# Nanobody recognition of a restriction endonuclease S subunit

The target is restriction endonuclease subunit S from Lentilactobacillus parabuchneri.

Target sequence: MTEIKQPKLRFSGFTDPWEQRKLGDVTRIIGGGTPDSHNPQYWNGEVNWFTPTEIDGSHYVKFSKRKITKEGLKKSSAKLLPAGSVLLTSRATIGDMAIILKPSATNQGFQSIATNANISNEFIYAMEPKIKAYALKHAAGSTFLEISSHEVKNMKIPFPSYDEQSKLGDLSVTIGNLIAANQDKINQLKQLKKLLMQKIFSQEWRFKGFTDPWYTRKCQNGTFAEVR

Starting nanobody, numbered sequentially rather than by an antibody scheme: EVQLVESGGGLVQPGGSLRLSCAASGYIDRIAGTGWYRQAPGKGREFVAAIYRSGGTNYADSVKGRFTISRDNSKNTVYLQMNSLRAEDTAVYYCAARDDFDLDKLYWGQGTQVTVSS

All structures and outcomes described here come from computation, not from measurement.

## 1. Phe101Tyr

The mutation Phe101Tyr, in CDR3, is predicted to be damaging, and the starting nanobody remains the baseline. Phenylalanine nestles among target Ser37, Trp43, Trp49 and Arg66, with a backbone hydrogen bond to Asn107. Tyrosine adds a backbone bond to target Thr34 but leaves Ser37 and Trp43, perhaps because its hydroxyl forces the ring to shift. The binder also loses the salt bridge from Arg98 to target Glu146 and the bond from Asp100 to the backbone of target Thr53.

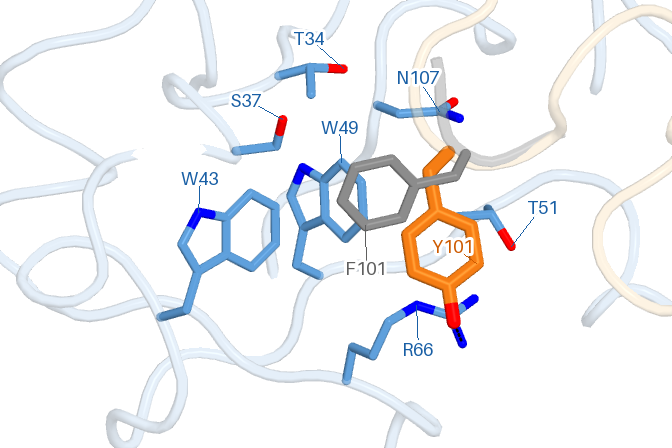
Phe101Tyr, with the old side chain in gray, the new one in orange, and target residues including Trp43, Trp49 and Arg66 in blue. Dashes in these pictures mark polar contacts in a single prediction; the description keeps to bonds found in a majority of the models.

## 2. Arg98Gln

With Arg98Gln in CDR3, the nanobody is predicted to bind more tightly. Arginine forms a salt bridge with target Glu146, but it also holds a positive charge near target Arg91. Neutral glutamine removes both interactions while still resting against target Phe144. Relief of repulsion plausibly outweighs the lost ion pair, and this design becomes the baseline.

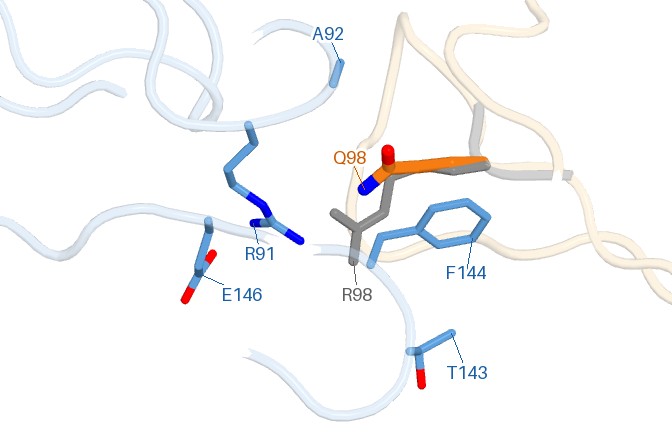
Arg98Gln beside target Arg91, Phe144 and Glu146.

## 3. Asn58Ser

Asn58Ser, in CDR2, is predicted to be tolerated, without a gain that would change the baseline. Asparagine lies against target Leu145, which the shorter serine only grazes. Elsewhere, binder Phe101 gains a backbone hydrogen bond to target Thr34. Close contact between position 58 and the leucine appears dispensable.

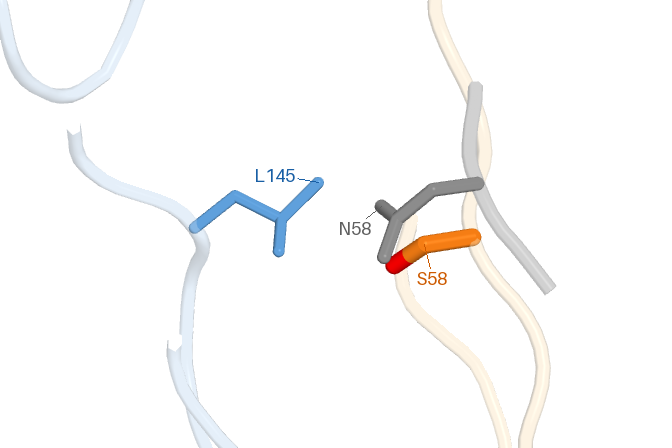
Asn58Ser next to target Leu145.

## 4. Gln98Trp

The design carrying Gln98Trp in CDR3 is predicted to bind far more weakly, so glutamine stays. Tryptophan keeps the contact with target Phe144 and reaches Ala92 as well. However, binder Ala32 loses target Ala92, and binder Ala50 and Tyr52 both lose target Phe144. The bulky indole seems to displace its neighbours from the same surface, a cost that new contacts elsewhere with target Leu145 and Gly109 do not repay.

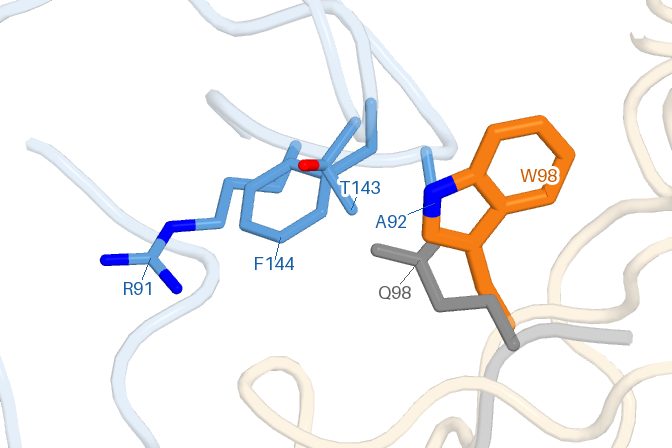
Gln98Trp with target Arg91, Ala92, Thr143 and Phe144.

## 5. Gly33Met

In CDR1, Gly33Met is predicted to be severely damaging and is not retained. Glycine sits at the edge of contact with target Phe144, whereas methionine merely brushes target Ala92. Binder Ala50 and Tyr52 again separate from target Phe144, and Tyr52 loses its hydrogen bond to the backbone of target Leu145. Although CDR3 picks up contacts with target Ala92 and Asn107, the result suggests that glycine leaves room the phenylalanine needs to settle against CDR2.

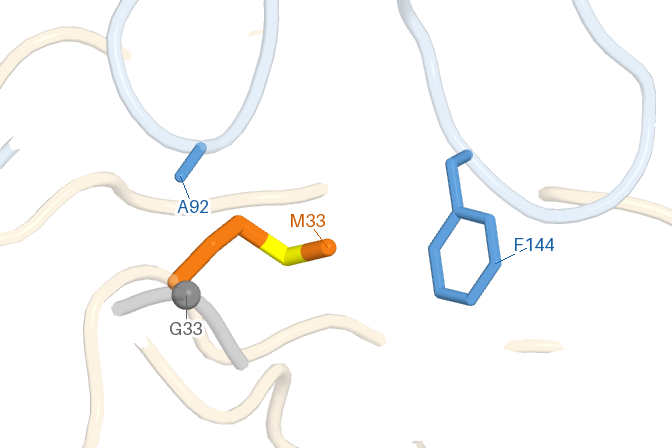
Gly33Met near target Ala92 and Phe144.

## 6. Gly33Tyr, Tyr52Leu and Gln98Glu

Combining Gly33Tyr in CDR1, Tyr52Leu in CDR2 and Gln98Glu in CDR3 gives a design predicted to bind much more weakly, and the baseline stands. All three original residues border target Phe144. The mutant cannot be placed reliably on the target, so its contacts are unknown. Crowding at position 33 would agree with the methionine result, but the effects of these mutations cannot be separated.

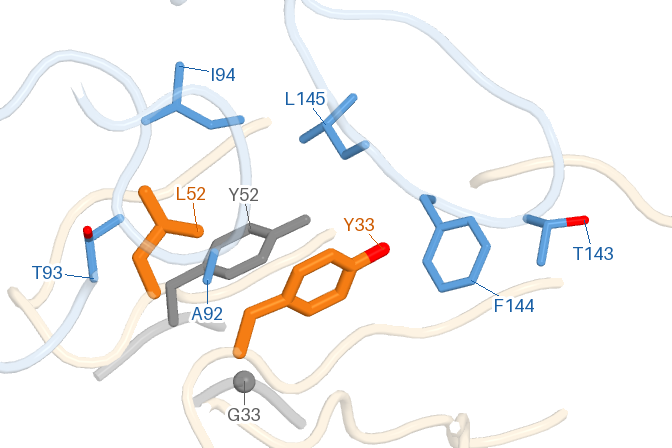
Tyr52Leu and Gly33Tyr, shown with target residues including Ala92, Phe144 and Leu145.

## 7. Tyr52Met

Predicted binding is essentially unchanged by Tyr52Met in CDR2, and the baseline keeps its tyrosine. That residue touches target Phe144 and hydrogen-bonds to the backbone of Leu145, while methionine makes nonpolar contact with both. Among the surrounding adjustments, binder Ser54 and Asn58 gain bonds to the target backbone at Ala92 and Gly141, respectively, and binder Tyr37 loses its bond to target Thr143. Position 52 apparently needs neither an aromatic ring nor a hydroxyl.

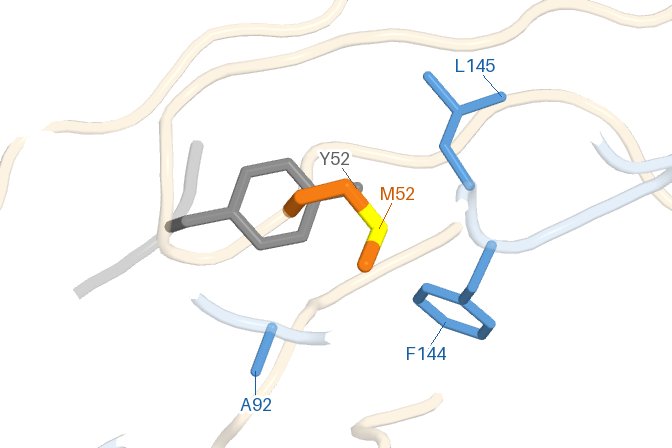
Tyr52Met alongside target Ala92, Phe144 and Leu145.

## 8. Asn58Met

The CDR2 mutation Asn58Met is predicted to weaken binding and is set aside. Both side chains lie against target Leu145, so the contacts do not explain the difference. Since serine is tolerated, the position may prefer a small polar residue.

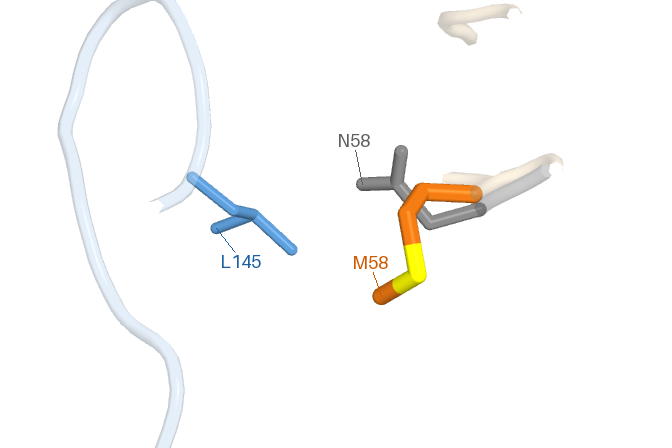
Asn58Met beside target Leu145.

## 9. Gly56Leu, Asp100Glu and Phe101Tyr

Together, Gly56Leu in CDR2 and Asp100Glu and Phe101Tyr in CDR3 are predicted to be advantageous, and all three enter the baseline. Where glycine has no lasting contact, leucine reaches the hydrophobic side chains of target Leu136 and Leu145. Glutamate preserves aspartate's hydrogen bonds to target Thr51 and Thr53 and fits more closely against Thr51, though the bond to the Thr53 backbone is absent in this model. Tyrosine again leaves target Ser37 and Trp43 and gains a backbone bond to Thr34. Framework contacts also rearrange around target Thr143 and Phe144.

Phe101Tyr alone is predicted to be damaging in the starting nanobody, so its companions may offset it, or the altered surroundings may suit it better. The added leucine contacts are a plausible source of the gain, but no design tests them in isolation.

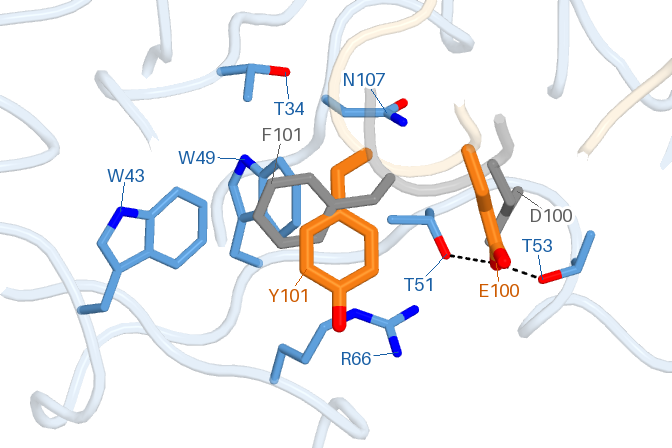
Phe101Tyr and Asp100Glu among target residues including Trp49, Thr51, Thr53 and Arg66.

## 10. Arg53Ile

Arg53Ile, in CDR2, is predicted to be tolerated and leaves the baseline as it is. Arginine leans on target Thr53, while isoleucine scarcely reaches it. Neither that contact nor the positive charge seems to contribute much.

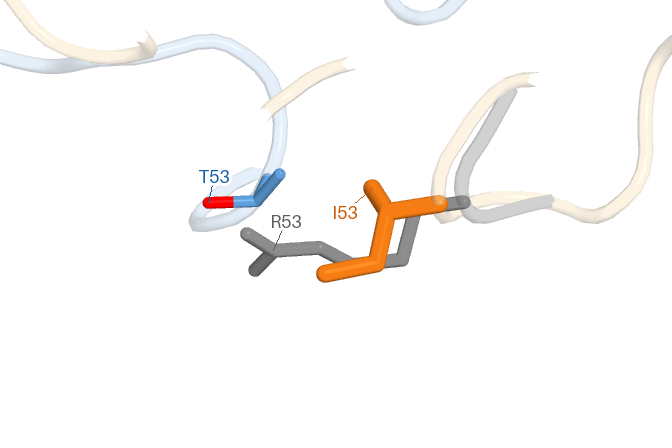
Arg53Ile opposite target Thr53.

## 11. Tyr52Ile

A nanobody with Tyr52Ile in CDR2 is predicted to bind more tightly and becomes the baseline. Isoleucine retains tyrosine's contacts with target Ala92 and Phe144 and adds Ile94, giving up both the contact and the hydrogen bond with Leu145. The backbones of binder Arg53 and Ser54 now hydrogen-bond to the backbone of target Ala92, and Ser54 meets target Thr93.

The compact, branched side chain may let CDR2 approach this target loop more closely, an arrangement that flexible methionine only partly achieves in an earlier baseline. This appears to outweigh the separation of binder Tyr37 and Ala96 from target Phe144, and of binder Leu56 from target Leu145.

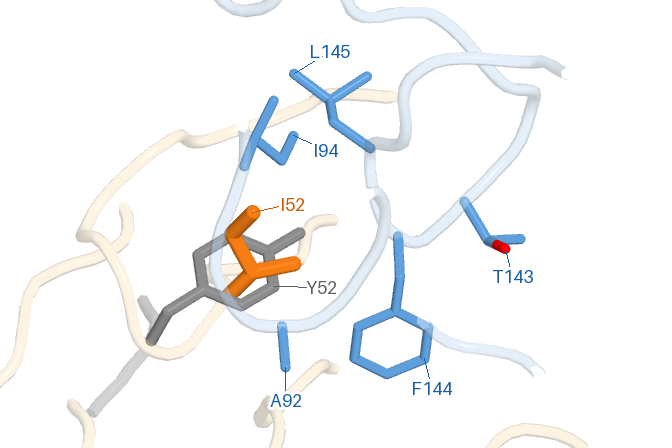
Tyr52Ile with target residues including Ala92, Ile94, Phe144 and Leu145.

## 12. Ala50Met

At the start of CDR2, Ala50Met is predicted to be highly damaging, so alanine is kept. Its methyl group sits directly against target Phe144, whereas the methionine design yields no dependable model of the complex. The likeliest reading is that a long side chain occupies space needed by the target's ring.

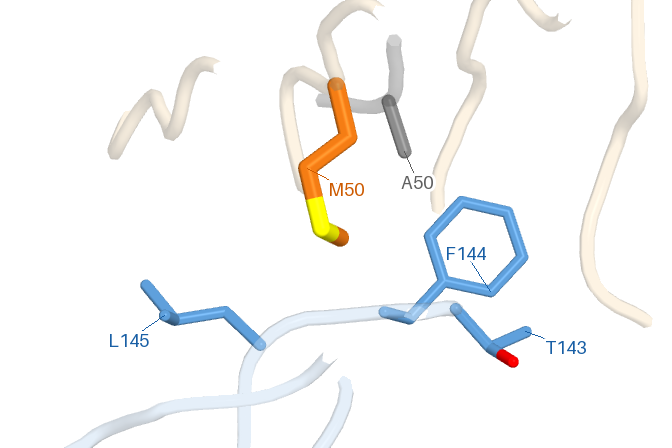
Ala50Met, shown with target Thr143, Phe144 and Leu145.

## 13. Gly33Glu, Ser54Pro and Tyr101Trp

The design joining Gly33Glu in CDR1, Ser54Pro in CDR2 and Tyr101Trp in CDR3 is predicted to bind far more weakly, and none of the three is carried forward. Glutamate presses a charged side chain against target Phe144, which glycine only skims, and binder Ala50 loses that ring. Proline, which has no backbone NH to donate, forfeits serine's bond to target Ala92 and its contact with Thr93. Tryptophan recovers target Ser37 and Trp43 but lacks tyrosine's hydrogen bond to Arg66. The changes at positions 33 and 54 look the most disruptive, although this combination cannot establish which is responsible.

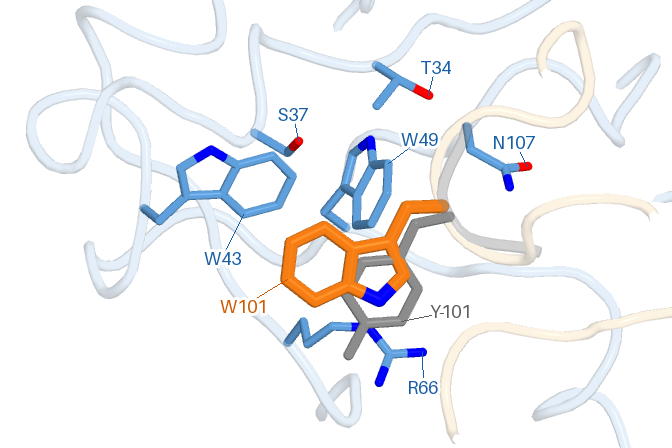
Tyr101Trp among target residues including Ser37, Trp43, Trp49 and Arg66.

## 14. Ile52Gly, Glu100Gln and Leu103Val

Ile52Gly in CDR2, together with Glu100Gln and Leu103Val in CDR3, is predicted to be strongly damaging, and the baseline is unchanged. In that baseline, Ile52 meets target Ala92, Ile94 and Phe144, Glu100 bonds to target Thr51 and Thr53, and Leu103 lies along target Arg91 and Gln108. No reliable binding arrangement emerges for the mutant. Loss of hydrophobic surface in two loops could be the cause, as could altered hydrogen bonding when a carboxylate becomes an amide.

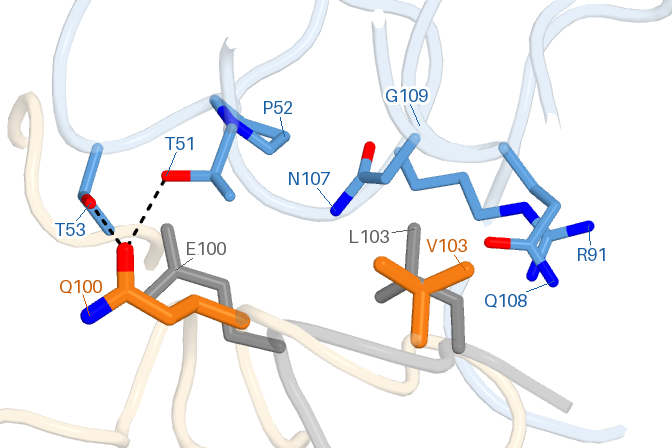
Glu100Gln and Leu103Val, shown with target residues including Thr51, Thr53, Arg91 and Gln108.

## 15. Asp102Gly

With Asp102Gly in CDR3, the nanobody is predicted to bind more weakly, and aspartate stays. Aspartate touches target Thr34 and hydrogen-bonds to Gln108, while glycine offers only a backbone bond to Gln108. Contacts around CDR2 also shift, with both gains and losses. Removing the side chain may cost direct interactions and make CDR3 more flexible, and therefore harder to hold in its bound shape.

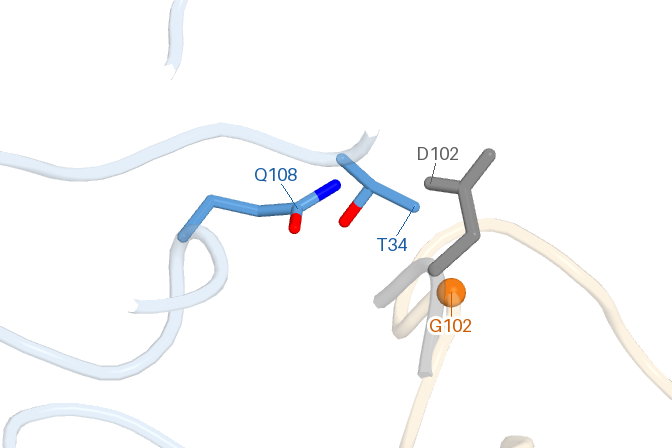
Asp102Gly near target Thr34 and Gln108.

## What the target asks of a binder

The best design overall is design 11, which carries Tyr52Ile, Gly56Leu, Arg98Gln, Asp100Glu and Phe101Tyr. It is predicted to bind much more tightly than the starting nanobody, and its interface is modelled with confidence.

Final sequence: EVQLVESGGGLVQPGGSLRLSCAASGYIDRIAGTGWYRQAPGKGREFVAAIIRSGLTNYADSVKGRFTISRDNSKNTVYLQMNSLRAEDTAVYYCAAQDEYDLDKLYWGQGTQVTVSS

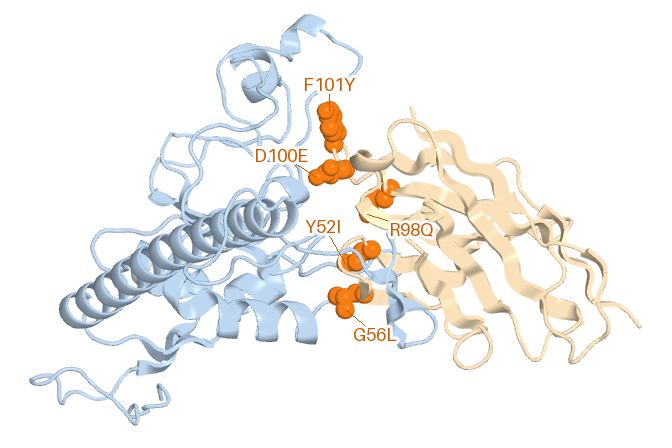
The whole final complex, with the target in pale blue, the binder in pale orange and the side chains that differ from the start as orange spheres.

The predictions favor a binder that surrounds target Phe144 without crowding it. Binder Gly33 and Ala50 appear to supply the room, while Ile52, Gln98 and Leu106 line the site. Compact, hydrophobic isoleucine is preferred at position 52, where it accompanies backbone pairing between CDR2 and target Ala92. A neutral side chain of moderate size suits position 98, near target Arg91. Binder Leu56 adds nonpolar contact with target Leu136, position 58 does best with a small polar residue, and position 53 accepts either arginine or isoleucine.

Along CDR3, the favored design places binder Glu100 at target Thr51 and Thr53, and aromatic Tyr101 at target Trp49 and Arg66, although these two mutations and Gly56Leu show a predicted benefit only as a group. Binder Asp102 bonds to target Gln108, while hydrophobic Leu103 and acidic Asp104 engage target Arg91. The predictions argue against bulk at binder positions 33 and 50, arginine or tryptophan at 98, methionine at 58 and glycine at 102.